Designing a nanobody against a putative modified peptide from the Telluria group

Our target is a putative modified peptide from the Telluria group of bacteria, possibly just one domain of it.

Target sequence: MTTQPTDSLDTLLDYLASDEAFRERMLGDPVGALGSIGITLDPAQVPAVRSLPSKESIAADRDAIKQKLGGTVGMLPFFLSGKL

Starting nanobody, numbered sequentially along the chain: QVQLVESGGGLVQAGDSLRLSCAASGRTSGPIFMGWFRQALGKEREFVAVINLGIGRRYYTDSVKGRFTISRDNAKNTVYLQMNSLKPEDTAVYYCARQAPYYYGGYNNVGGYGYWGQGTQVTVSS

A model of the two together, with the target as the first chain:
Amino acid sequence: MTTQPTDSLDTLLDYLASDEAFRERMLGDPVGALGSIGITLDPAQVPAVRSLPSKESIAADRDAIKQKLGGTVGMLPFFLSGKL
Amino acid sequence: QVQLVESGGGLVQAGDSLRLSCAASGRTSGPIFMGWFRQALGKEREFVAVINLGIGRRYYTDSVKGRFTISRDNAKNTVYLQMNSLKPEDTAVYYCARQAPYYYGGYNNVGGYGYWGQGTQVTVSS
């Protein structure tokens, strides 16, 4: 099942800004975590070293992060590697 | 475990307002979305509105934007749906829903919600 990219990005950023268990899952199993909210990430694109902005950073910079992710999954590997 | 009890439904005329309440009891740790879905006769249950209980962001299905407002009272563990300018197509059973632990899904996806109330009927006559 797939929703519009903006709906899925909003779900993702809400969880990352507010839910520590989801943040841990994103770091340990990003394909599974993203899949649960309707985002498909190619396992081959998962960076070996992963990080996330703080909850506070995501809340403060939400619109900029959402724009850089562009409503597509193509920028997610950069986001997970800390290079976004 | 969480129990959800809805109230506030009824029979009204087009253009009227109603306010639904959903009181949650029990432990409320875990994932953060709580809100309302509805099911019209012969149709599947559909997303209406949810609120992120942690950061307060609100999401609405397009057909209710500008007419419905979701809100919360965290001290009472209660969410509300203020429904203004009601239309006959809003007629449905309205269900309160809350995510359960480990039920991560899209905010508007029925399958992401593990706790449901009994439903309250809203009927809007022309």
């Amino acid at each position: 099942m797939t929703t519009q990219p903006t709906d899925s990005l909003d779900t993702l950023l809400d969880y990352l800004a507010s839910d520590e268990a989801f943040r841990e899952r994103m770091l340990g199993d990003p394909v599974g975590a993203l899949g649960s909210i309707g985002i498909t990430l190619d396992p081959a694109q998962v960076p070996a070293v992963r990080s996330l902005p703080s909850k506070e950073s995501i809340a403060a910079d939400r619109d900029a992060i959402k724009q850089k992710l562009g409503g597509t999954v193509g920028m997610l590997p950069f986001f997970l590697s800390g290079k976004l | 475990q969480v129990q959800l009890v809805e109230s506030g439904g009824g029979l009204v005329q087009a253009g009227d307002s109603l306010r639904l309440s959903c009181a949650a009891s029990g432990r409320t740790s875990g994932p953060i979305f709580m809100g309302w879905f509805r099911q019209a006769l012969g149709k599947e249950r559909e997303f209406v509105a949810v609120i992120n209980l942690g950061i307060g962001r609100r999401y609405y299905t397009d057909s209710v934007k500008g007419r419905f407002t979701i809100s919360r009272d965290n001290a009472k563990n209660t969410v509300y749906l203020q429904m203004n300018s009601l239309k006959p197509e809003d007629t449905a059973v309205y269900y309160c829903a809350r995510q359960a632990p480990y039920y991560y899904g899209g905010y508007n996806n029925v399958g992401g919600y593990g706790y449901w109330g009994q439903g309250t009927q809203v009927t809007v006559s022309s």

The site is largely helical, running from target Asp7 to Phe22 and taking in Ser36, Ile37 and Arg62. All the structures and binding effects we'll see are computed, not measured. Each variant is built on, and compared with, the best design so far, our current lead.

1. We change the binder by Y59R, G106P and Y107L, and predicted binding is severely impaired. In the lead, binder Tyr59 hydrogen-bonds to target Asp14 and Arg62, Tyr107 bonds to target Asp7 and Thr11, and Gly106 only grazes the surface. The variant has no reliable pose, so we can't single out a cause.

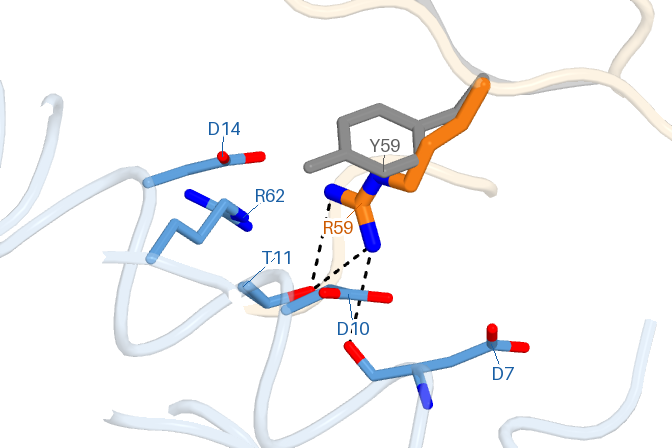
Y59R near target Asp10, Asp14 and Arg62, with the old side chain gray, the new one orange and target residues blue. Throughout, dashed lines are the polar contacts of just the one model drawn; the text follows the consensus of the predictions, so the two can differ.

2. The predicted effect of I32P is favorable. In CDR1, isoleucine touches target Asp14 and Tyr15, while proline keeps only Tyr15. Binder Asn52, however, now rests against Asp14 and hydrogen-bonds to target Ser18. Perhaps the compact, rigid ring lets neighboring loops settle closer. This becomes the current lead.

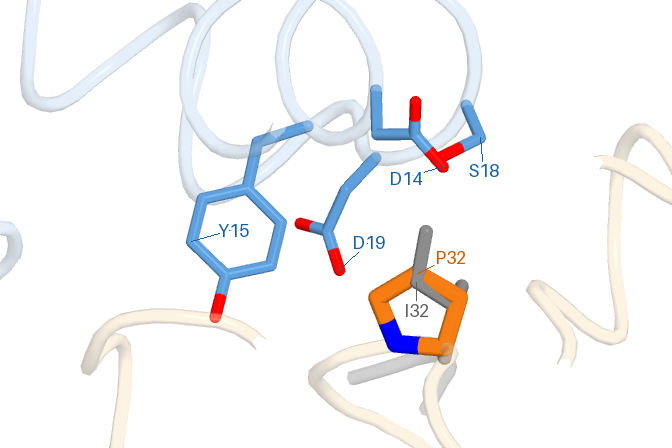
I32P with target Asp14, Tyr15 and Ser18.

3. Introducing P32I, Y103P and N108S sharply lowers predicted affinity. Binder Ile32 still meets target Tyr15, Ser108 keeps the bond to target Asp7, and position 103 loses only a glancing touch. Despite some new CDR3 contacts, binder Asn52, Ile55 and Tyr104 lose contact with target Ser18, Ala17 and Asp19, respectively. Undoing Pro32 may be part of the cost.

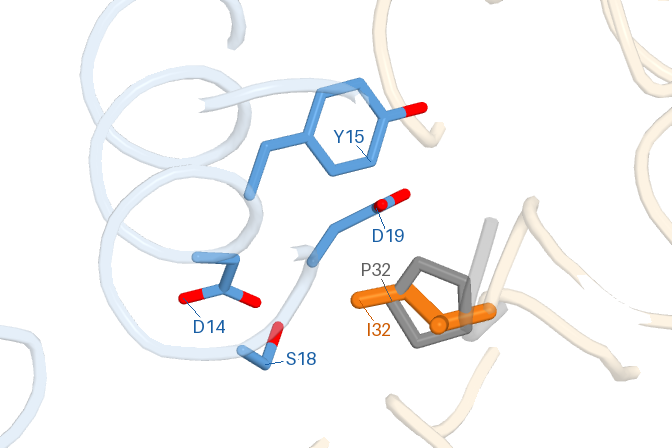
P32I with target Asp14, Tyr15 and Ser18.

4. For the R57Q and Y59W variant, we'd expect binding far weaker than the current lead's. Both lie in CDR2. Glutamine can't reproduce binder Arg57's salt bridge to target Asp14, and tryptophan lacks Tyr59's hydroxyl. No dependable pose emerges, plausibly because the polar network around Asp14 is disrupted.

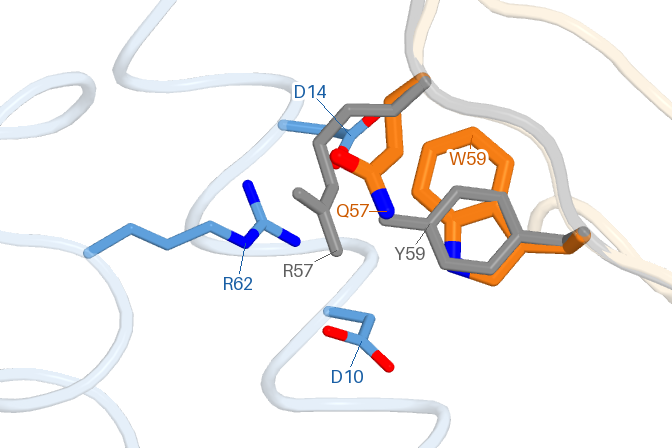
R57Q and Y59W laid onto the earlier design's pose, near target Asp10, Asp14 and Arg62.

5. Together, Y59L, Y107F and N108T reduce modelled affinity greatly. Binder Leu59 makes no stable contact. Phe107 lies against target Thr11, but neither it nor Thr108 retains a hydrogen bond to target Asp7. These acidic patches seem to need their polar partners.

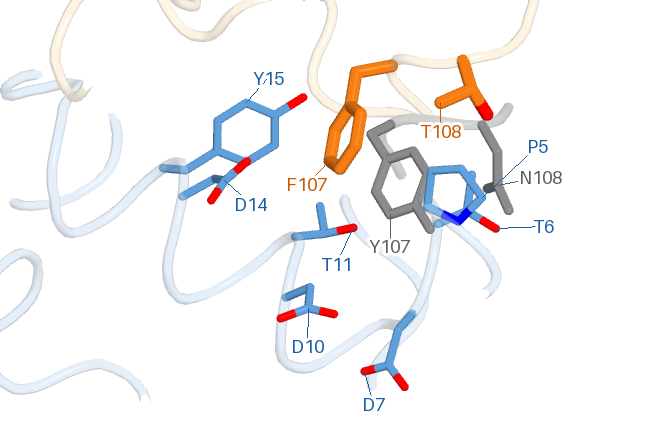
Y107F and N108T near target Thr6, Asp7 and Thr11.

6. Engineered into the current lead, Q99L and Y107I loosen predicted binding considerably. Leucine can't make binder Gln99's hydrogen bond to target Tyr15. Ile107 contacts target Thr6 and Tyr15, giving up tyrosine's bonds to Asp7 and Thr11, and binder Asn108 also lets go of Asp7. The contacts gained apparently don't compensate.

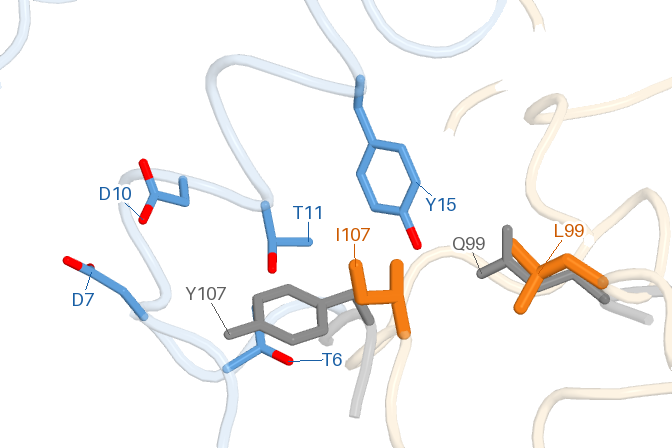
Q99L and Y107I near target Thr6, Asp7, Thr11 and Tyr15.

7. Now we change CDR3 by Y104D and G106L, and predicted binding is enhanced. Binder Asp104 keeps contact with target Phe22 and forms a salt bridge to Arg25, though it sits near the like-charged Asp19 that tyrosine bonded to. Leu106 reaches target Ser8 and Ile37, filling space that glycine leaves open. Either could explain the gain, and we carry both forward.

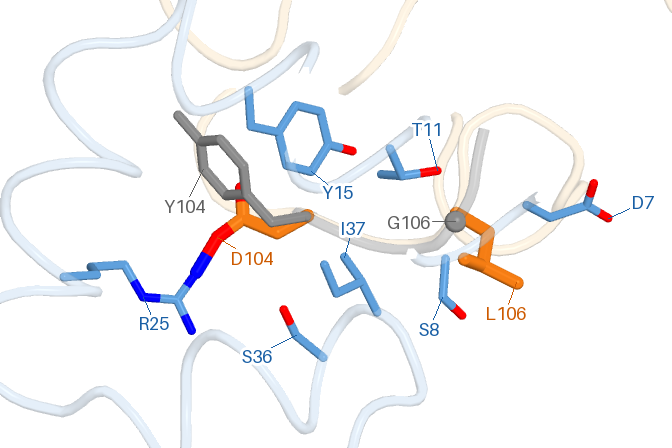
Y104D and G106L near target Ser8, Tyr15, Arg25 and Ile37.

8. The computed effect of D104Y, G105L and N109V is favorable. Binder Tyr104 trades the salt bridge for contact across target Tyr15, Asp19 and Phe22, regaining its Asp19 hydrogen bond. Leu105 preserves glycine's backbone bond to Tyr15 and adds contact with target Ser36. Position 109 has no lasting contact before or after. We can't divide the credit, and all three enter the current lead.

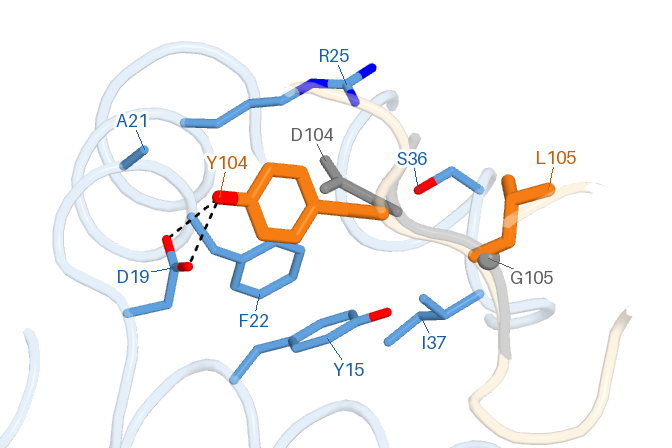
D104Y and G105L near target Tyr15, Asp19, Phe22, Arg25 and Ser36.

9. Introducing F33L and Y104D lowers predicted affinity steeply, leaving no trustworthy pose. The binder loses Phe33's ring against target Asp14 and Tyr15, along with Tyr104's. Because Asp104 appeared in an earlier lead, we might suspect Leu33, but position 104 now has a different neighbor.

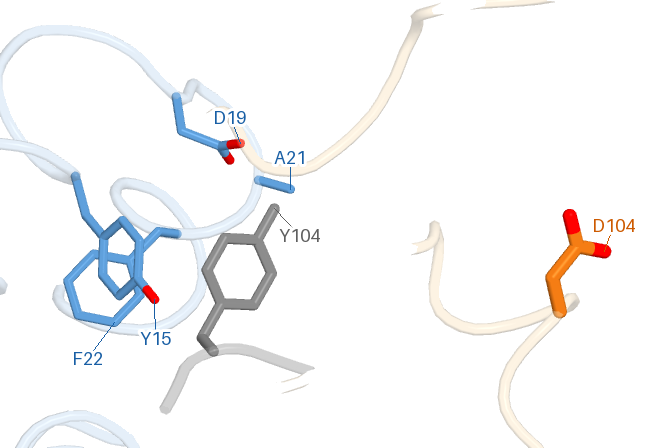
Y104D laid onto the earlier design's pose, near target Tyr15, Asp19 and Phe22.

10. With Y104K alone, we'd expect much weaker binding. Lysine might seem a natural partner for target Asp19, yet it finds no stable contact. Binder Leu105 moves against target Tyr15 and Phe22, while binder Asn52 loses Asp14. Tyrosine and aspartate both reached Phe22; a flexible positive side chain may sit poorly here, with target Arg25 nearby.

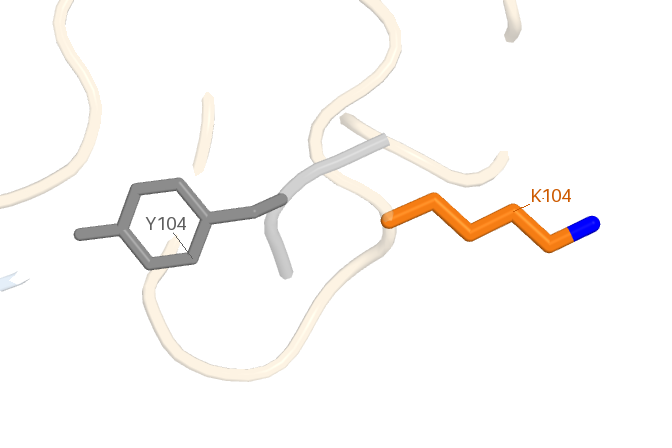
Y104K, with the old binder laid onto the new pose and no target residue close enough to draw.

11. P32L is predicted to reduce affinity. Binder Pro32 rests against target Tyr15, whereas leucine merely brushes Asp19. Proline has now outdone both isoleucine and leucine, suggesting that its shape or rigidity matters more than hydrophobic bulk.

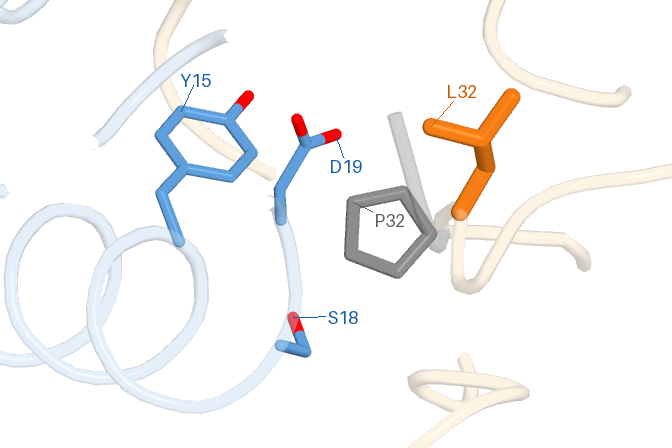
P32L with target Tyr15, Ser18 and Asp19.

12. Engineered into the current lead, F33I greatly loosens modelled binding. Isoleucine keeps phenylalanine's contact with target Tyr15 but not with Asp14. Binder Pro32 also loses Tyr15, and Asn52 loses Asp14. The flat ring probably helps seat its neighbors, which would fit the result with leucine too.

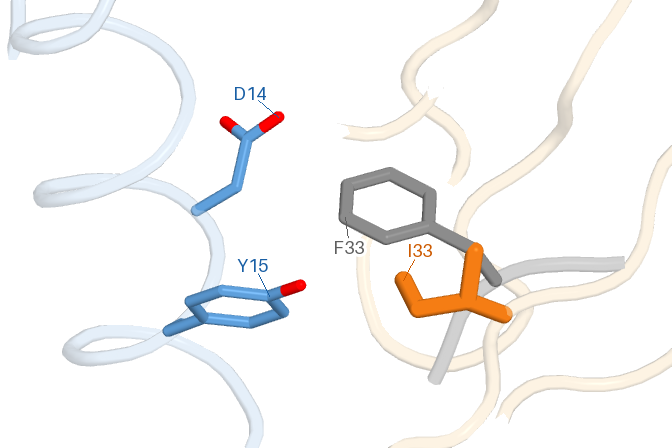
F33I with target Asp14 and Tyr15.

13. We change the binder by F33R and R57P, and predicted binding is badly impaired. This removes both the ring against target Asp14 and Tyr15 and the salt bridge to Asp14. An arginine at binder position 33 evidently doesn't make up for that, though without a credible pose we can't see why.

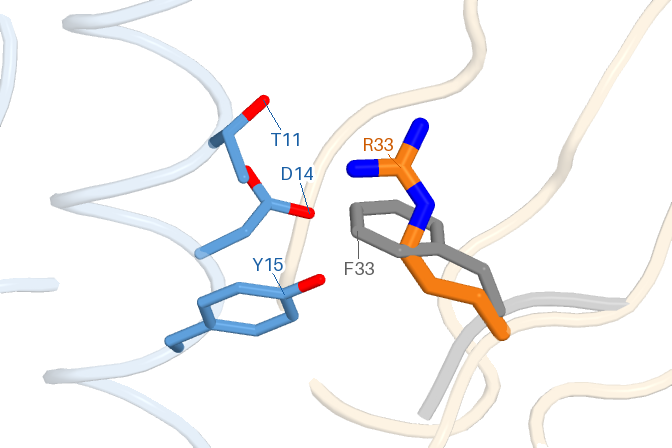
F33R laid onto the earlier design's pose, near target Thr11, Asp14 and Tyr15.

14. The predicted effect of Q99V and L105M is detrimental. Binder Val99, like leucine earlier, can't hydrogen-bond to target Tyr15. Met105 keeps the backbone bond to Tyr15 but loses leucine's contact with target Ser36. Either loss could matter.

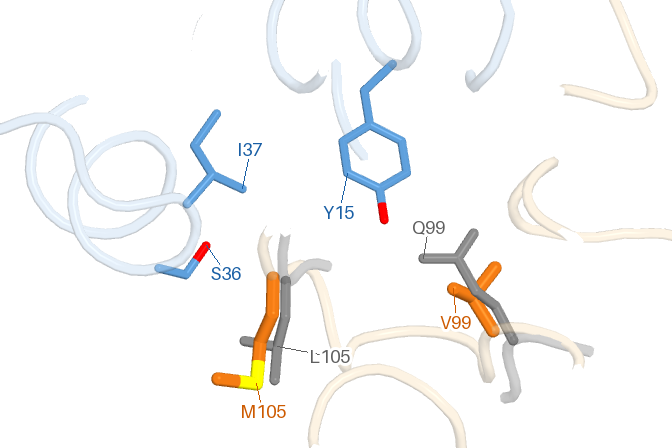
Q99V and L105M near target Tyr15, Ser36 and Ile37.

15. Introducing N52W, L105E and Y107N drastically lowers predicted affinity, and no convincing pose remains. Bulky tryptophan displaces binder Asn52, which bonds to target Asp14 and Ser18. Glu105 brings negative charge toward an acidic surface, and Asn107 lacks the ring that lay against target Asp7. Each is a possible cause.

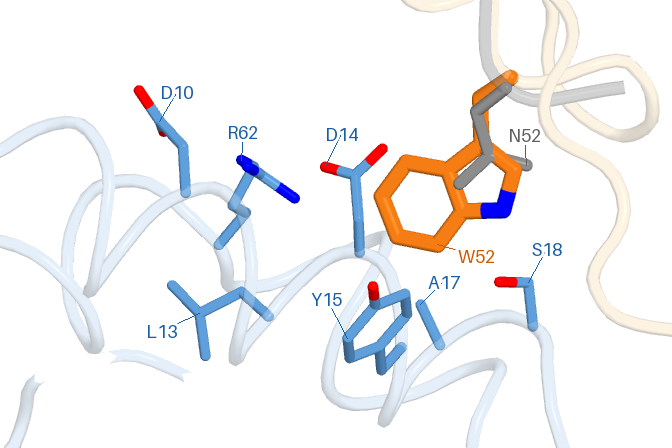
N52W laid onto the earlier design's pose, near target Asp14, Ala17 and Ser18.

16. For the P31N and L106F variant, we'd expect far weaker binding. Binder position 31 only skims the target either way. Phe106 touches target Thr11 in place of Ile37, while binder Tyr107 and Asn108 lose their hydrogen bonds to Thr11 and Asp7. The larger ring may push CDR3 out of place, though Asn31 could contribute.

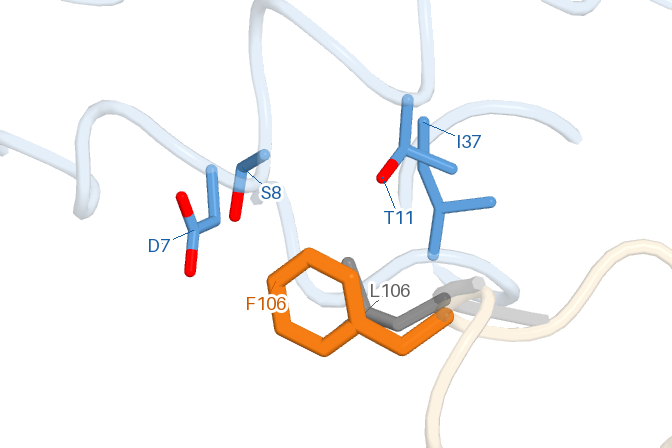
L106F with target Asp7, Ser8, Thr11 and Ile37.

Our best design is variant 8, which differs from the start by I32P, G105L, G106L and N109V. It has a confidently modelled interface and far better predicted binding.

Final sequence: QVQLVESGGGLVQAGDSLRLSCAASGRTSGPPFMGWFRQALGKEREFVAVINLGIGRRYYTDSVKGRFTISRDNAKNTVYLQMNSLKPEDTAVYYCARQAPYYYLLYNVVGGYGYWGQGTQVTVSS

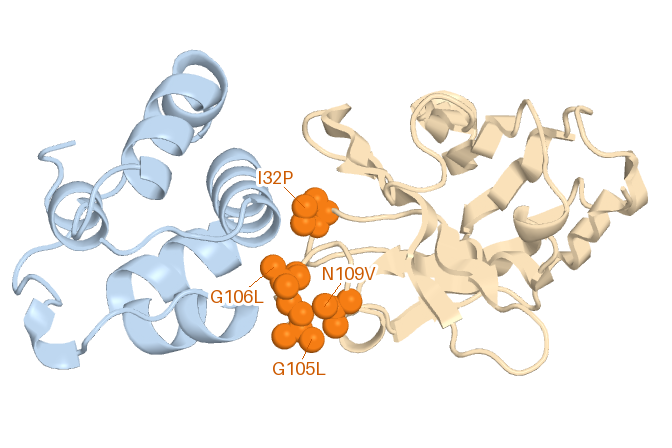
The final complex, with the target pale blue, the binder pale orange and side chains that differ from the start as orange spheres.

So what does this target want? The predictions favor a binder centered on target Asp14 and Tyr15. Around Asp14, they favor hydrogen bonds from binder Asn52 and Tyr59 and a salt bridge from Arg57. Around Tyr15, they favor compact Pro32, aromatic Phe33 and polar Gln99, with Tyr104 extending to target Asp19 and Phe22. Leucines at binder positions 105 and 106 cover target Ser36 and Ile37, while Tyr107 and Asn108 hold target Thr11 and Asp7.

The clearest things to avoid, from single changes, are leucine or isoleucine at binder position 32, isoleucine at 33 and lysine at 104. Combined changes also argue, less directly, against removing the polar partners of target Asp7, Asp14 and Tyr15, or adding bulky rings at binder positions 52 and 106.